Minibinder mutants against NAD(P)H dehydrogenase (quinone) from Actinomycetota

Target sequence: MARALVVYESMFGNTKAIAEAIGQALAADVVEVSDAPDVLPDDVGLVVVGAPTHAFSLSRPATRQSAANQATGDLVSTGRGVREWLDTLAPLGHHVTAHAFDTRVKVGWLPGSAAKAIAKRLRALHFQVPGKPMSFHVGGTPGPLLVGEPARADAWARSILAEART

Starting binder sequence: MTREEARRLQRELVERVKEVQRALGLEPDPDLDHPSFETFYRAFKDYSPEEVRRPGFSLTFLIRLAREYS

This is the structural model for those sequences.
Amino acid sequence: MARALVVYESMFGNTKAIAEAIGQALAADVVEVSDAPDVLPDDVGLVVVGAPTHAFSLSRPATRQSAANQATGDLVSTGRGVREWLDTLAPLGHHVTAHAFDTRVKVGWLPGSAAKAIAKRLRALHFQVPGKPMSFHVGGTPGPLLVGEPARADAWARSILAEART
Amino acid sequence: MTREEARRLQRELVERVKEVQRALGLEPDPDLDHPSFETFYRAFKDYSPEEVRRPGFSLTFLIRLAREYS
């Protein structure tokens, strides 16, 4: 049976919490992006990638530094971000299905999201990305997640499982 | 506002967000029009364009939103 992997970047723990809920529902390995493999193992057939939205997109060194300046302690992710990991990832040697999510403030009219940027990059890397990117909402910096968001993550992960079996 | 006014306003917002990214030293993200028009229209239909531009599209306000790291 092909394995599932959840790769996440997180500043204040909100994205990590969503990644953990998804990983639990998928029975997946959950890894912080600094520990993510640069060559996907042959037995991984499903990858879910999540990151916080920074300045309407994926984080960059400058926005990660800005997040660190806002923090009262250490950030969860202190190394590279998802952008850099996807730029480093070796060409796929086998078929892999992928899905993208982000955390962001709930301002529905605001353009830009890390999840959309992730999904676009995954397609360029020749992952099969059958669904739409998903956003999970926070009240602001440093959070918390809005009520119900972990349950939404579980439901979304279960829909991913359903698609994988068809 | 009318739907036509809202479509122009949404295009204006996308350009303003690109200005914010440039002001922060970032290259604009080509996927900045993520929300559907219907989501945008529902948020603003009961306001005039001027009521939205002044508070919601100011560079200062959008820079603050850009820094709401989650």

All structures and effects described here were computed by modelling the complex, and none was measured.

1. Introducing E27→M/L32→Q into the binder decreased its predicted affinity, and the mutant could not be placed reliably on the target. In the parent sequence, loop residue E27 had hydrogen-bonded to target R60 through its backbone, while L32 had only grazed target F56, P111 and G112. These contacts did not explain the loss.

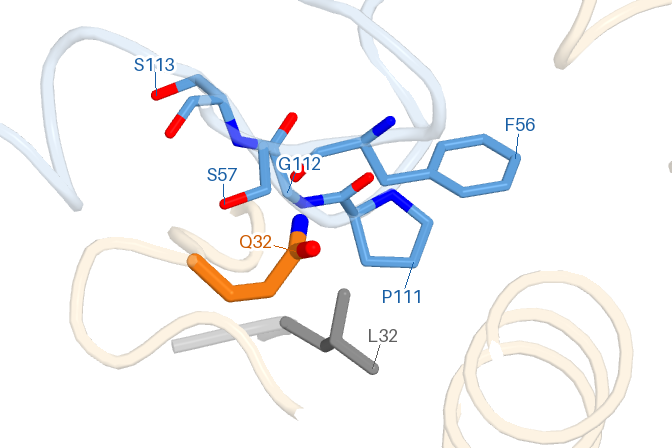
L32→Q near target F56, P111 and G112, with the old side chain gray, the new one orange and target residues blue. Here and below, any dashes link polar atoms that lie close in one sampled model; the discussion ignores those that don't recur across predictions.

2. Given L24→M/L26→E, the binder was expected to bind worse. M24, in the first helix, reached target R60, and E26 formed salt bridges with target R60 and R83 but gave up the leucine's contact with target T63. Binder Q21 and E27 lost their hydrogen bonds to target A55 and R60, which may have outweighed the new charge pairing.

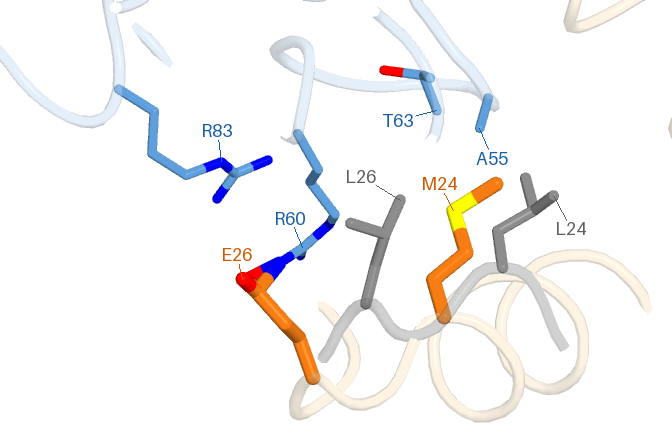
L24→M/L26→E with target A55, R60, T63 and R83.

3. For this binder, D31→L/E68→L was predicted to hinder binding severely, leaving no dependable model of the complex. Loop residue D31 had formed a salt bridge with target K120, and E68, in the C-terminal tail, had touched target V105 and hydrogen-bonded to T141. Leucine could keep neither polar interaction, though the two mutations' effects could not be separated.

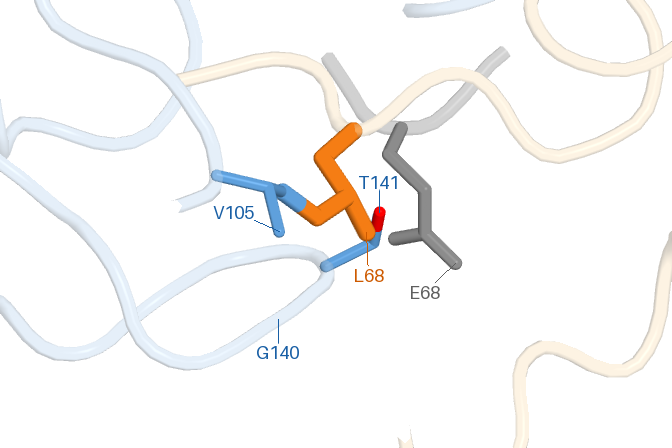
E68→L with target V105, G140 and T141.

4. With L26→Q/D31→Q/A66→Y, the binder was modelled as binding far more weakly than the parent sequence, and its position was uncertain. L26 had rested against target R60 and T63, and A66, in the fourth helix, against target A55 and F56. Tyrosine may have been too bulky there, and neutral Q31 could not form the salt bridge to target K120.

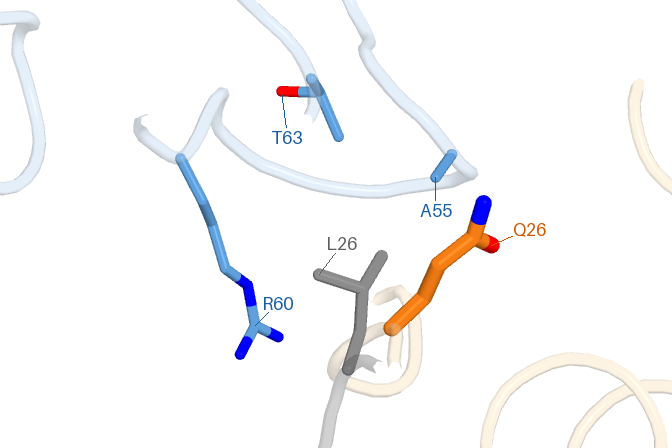
L26→Q with target A55, R60 and T63.

5. Introducing D29→W sharply decreased predicted affinity and left no trustworthy docking arrangement. The aspartate had lain against target S57 and hydrogen-bonded to it. As this mutation stood alone, it suggested that the loop position could not exchange a small acidic side chain for a large indole ring.

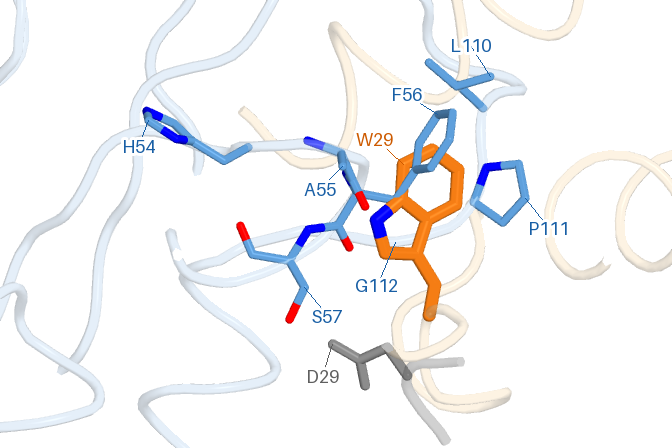
D29→W with target A55, F56, S57 and P111.

6. Given L65→F/E68→F, the binder was expected to bind better, and this mutant became the parent sequence. In the fourth helix, F65 kept the leucine's contact with target L110 and added V105 and V107. F68 gave up the glutamate's hydrogen bonds to target T141 and lay across V105, V138, G139 and G140. Covering this largely nonpolar surface with rings probably repaid the lost polar contacts.

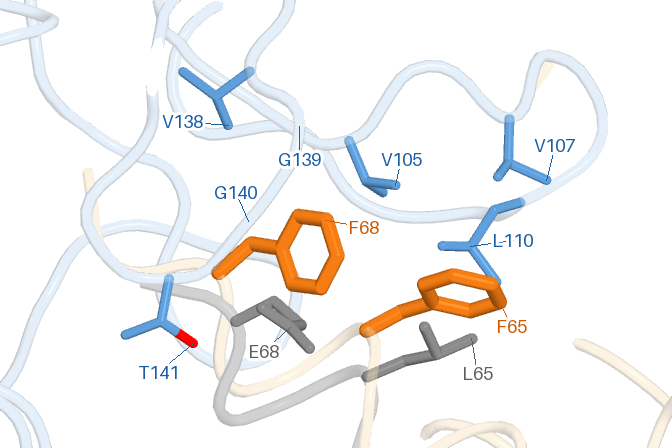
L65→F/E68→F with target V105, V107, L110, V138 and G140.

7. F37→N/G56→F/Y69→L helped predicted binding, and all three mutations were carried forward. Binder position 37 had no lasting target contact in either form. In the third helix, the new binder F56 settled against target W109, which glycine had hardly reached. L69 stayed against target H54, S66 and A67, losing the tyrosine's hydrogen bonds to H54 and S66 but making a backbone bond to T141. The backbones of binder P30 and H34 also gained bonds to target K120 and K116. Better burial of the tryptophan was one plausible contribution.

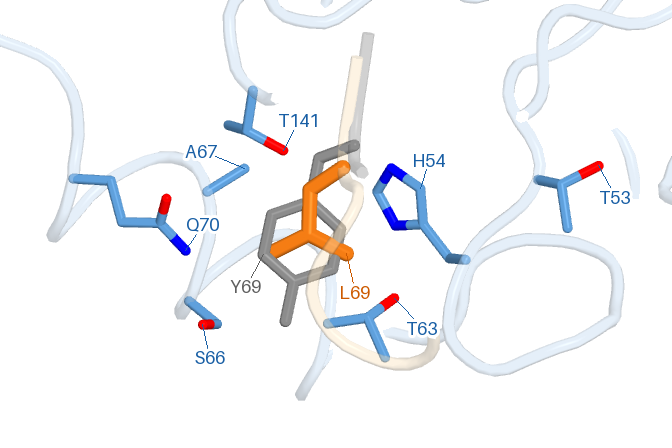
Y69→L with target H54, S66, A67 and T141.

8. With R7→E/F57→L/S70→F, the binder was modelled as binding more strongly, and it replaced the parent sequence. Binder positions 7 and 57 made no consistent target contact before or after. The terminal serine had hydrogen-bonded to target T103 and touched V138, whereas F70 spread across target T103, R104, V105, V138 and G140, with its backbone bonded to M11 and F12. Fuller occupation of this site was the likeliest explanation, although S70→F was not tested alone.

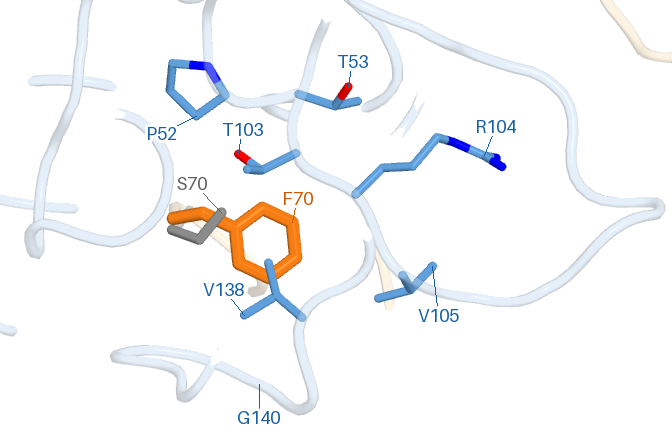
S70→F with target T103, R104, V105, V138 and G140.

9. Introducing L26→M/L69→M/F70→Q greatly decreased predicted affinity. M26 added contacts with target A55 and T63. M69 reached target F12 and T63 but lost S66 and the backbone bond to T141. Q70 hydrogen-bonded to the backbone of target T53, yet no longer touched R104, V105 or G140. The new polar contact seemed a poor substitute for the ring, though the methionines may have shared responsibility.

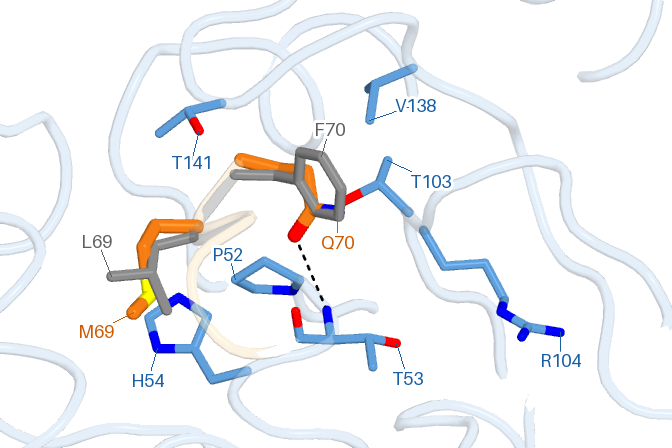
L69→M/F70→Q with target T53, H54, T103, V138 and T141.

10. Given D33→W, the binder was expected to bind better, and the mutation was kept. The aspartate's original salt bridge to target K116 was already absent in the parent sequence, where the two merely touched. W33 preserved the loop's backbone bond to target G112 and lay along G112, S113 and K116. The broad indole presumably covered enough surface to offset the loss of binder H34's bond to target K116.

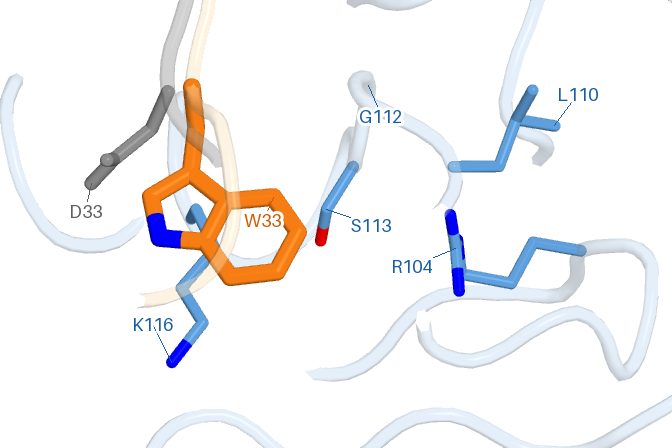
D33→W with target G112, S113 and K116.

11. D29→S/F40→H/F44→Y strongly hindered predicted binding, and no convincing complex emerged. In the parent sequence, D29 formed salt bridges with target R60 and R83 as well as its hydrogen bond to S57. In the second helix, F44 had leaned on target W109 and F40 had brushed it. Removing the charge and making both rings more polar may have weakened both areas at once.

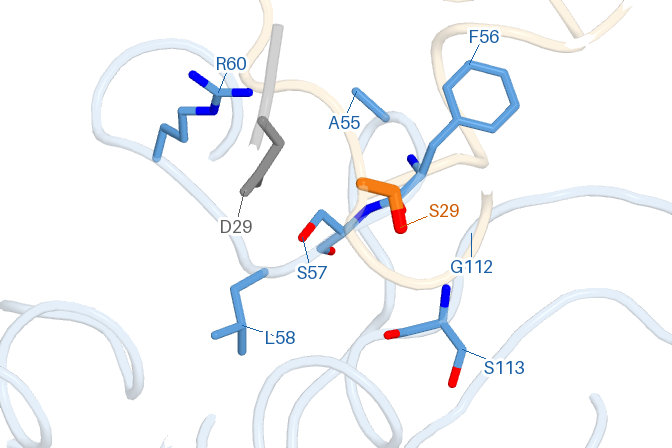
D29→S with target F56, S57 and R60.

12. With E27→L/D29→N, the binder was modelled as binding far more weakly, without a reliable placement. E27 had bonded to target R60 through its backbone, which leucine could in principle also do. Asparagine resembled aspartate in shape but lacked the charge to pair with target R60 and R83. That pointed to a need for acid at binder position 29, though E27→L could also have contributed.

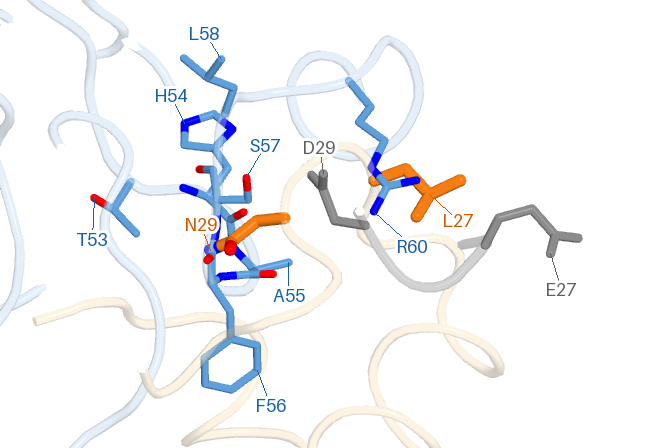
E27→L/D29→N with target H54, S57 and R60.

13. Introducing L13→Q/E27→D/F70→V decreased predicted affinity. In the first helix, Q13 still touched target P111 but lost W109, while D27 retained the backbone bond to target R60. V70 kept target P52, T103 and V138, but lost R104, V105, G140 and the backbone bonds to M11 and F12. Reduced nonpolar coverage at either site could have accounted for the decline.

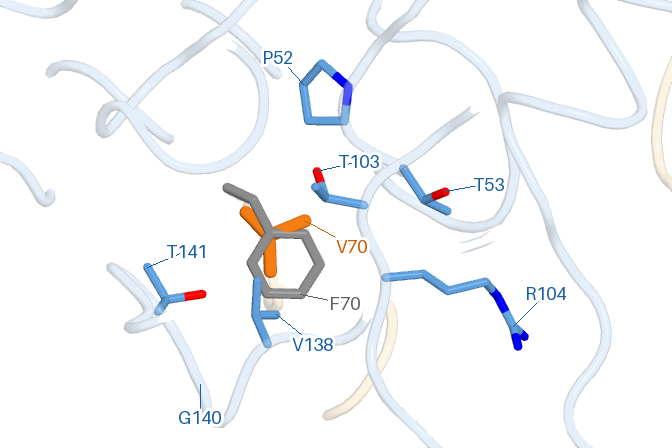
F70→V with target P52, T103, R104, V138 and G140.

14. Given P35→K, the binder was expected to bind much worse, and its location on the target became doubtful. The proline, just before the second helix, had sat against target W109. Lysine probably loosened the loop, and it brought a positive charge to a nonpolar patch not far from target K116.

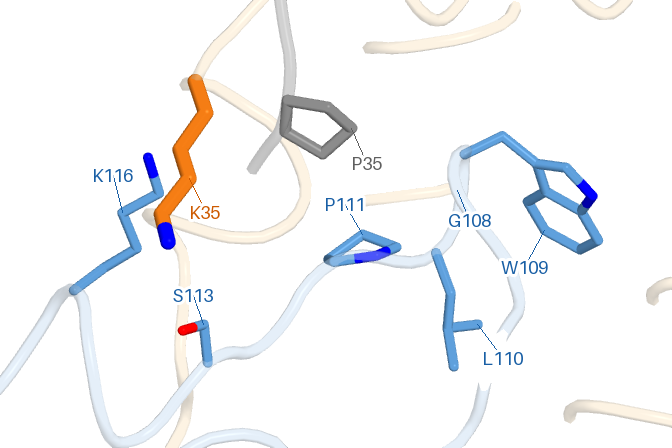
P35→K with target W109, L110, P111 and K116.

15. F40→Y/F61→M/F68→L hindered predicted binding. Y40 gained contact with target W109 and a hydrogen bond to its backbone, but M61, in the fourth helix, lost the phenylalanine's contact with that tryptophan. L68 only skimmed target V105 and G140, where F68 had rested. The loss of the two rings apparently outweighed the tyrosine's new contacts.

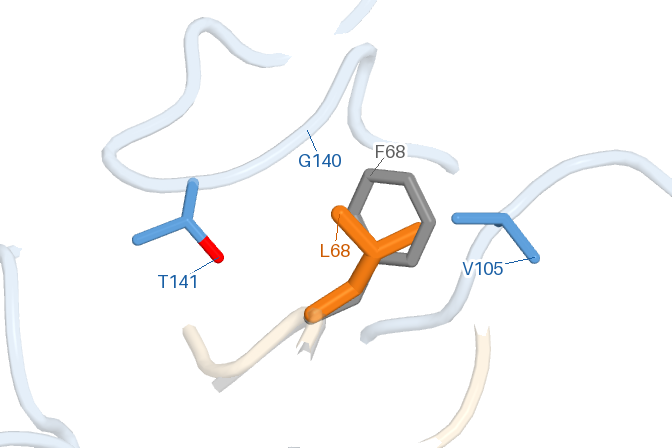
F68→L with target V105, G140 and T141.

16. With L26→M/A66→E/F68→H, the binder was modelled as binding far more weakly than the parent sequence. M26 added target T63, and E66 stayed against target A55 without gaining a charged partner. H68 left target V105 and G140 for T141. Binder F65 also lost target V107, and F70 lost its backbone bonds to target M11 and F12, suggesting that the added polarity had unsettled the C-terminal segment.

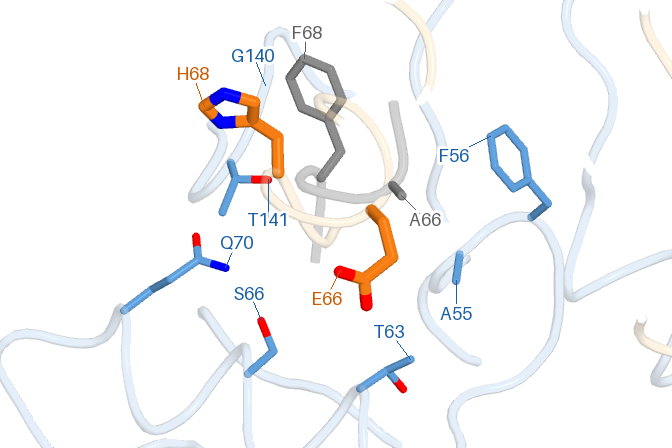
A66→E/F68→H with target A55, G140 and T141.

The best design was mutant 10, which carried R7→E/D33→W/F37→N/G56→F/F57→L/L65→F/E68→F/Y69→L/S70→F. It had a confidently modelled interface and was predicted to bind far better than the starting binder.

Final binder sequence: MTREEAERLQRELVERVKEVQRALGLEPDPDLWHPSNETFYRAFKDYSPEEVRRPFLSLTFLIRFARFLF

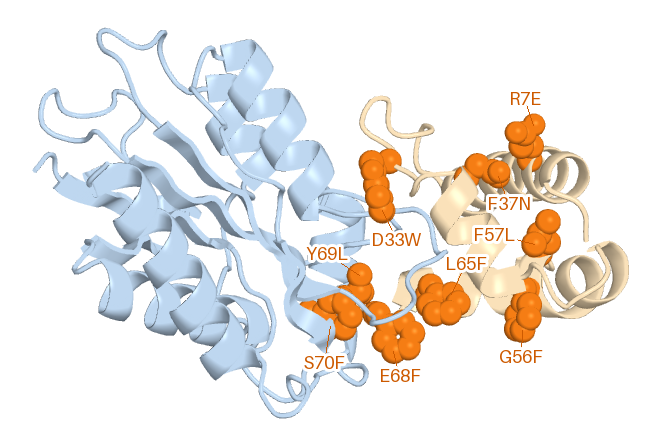
The final complex, with the target pale blue, the binder pale orange and side chains that differ from the start as orange spheres.

The predictions favored nonpolar coverage of target W109 and P111, supplied by binder L13, V17, P35, F44, F56 and F61. They also favored phenylalanines at binder positions 65, 68 and 70, covering target V105, V107, L110, V138 and G140, with leucine at 69 against target H54. The binder's first loop did best with D29 facing target S57, R60 and R83, D31 facing target K120 and R121, and W33 along target G112, S113 and K116.

The predictions argued against removing the acids at binder positions 29 and 31, replacing P35 with lysine, putting a large or charged residue at 66, or making 68 or 70 smaller or more polar. Only D29→W, D33→W and P35→K were tested singly, so the other preferences were inferred from combined mutations.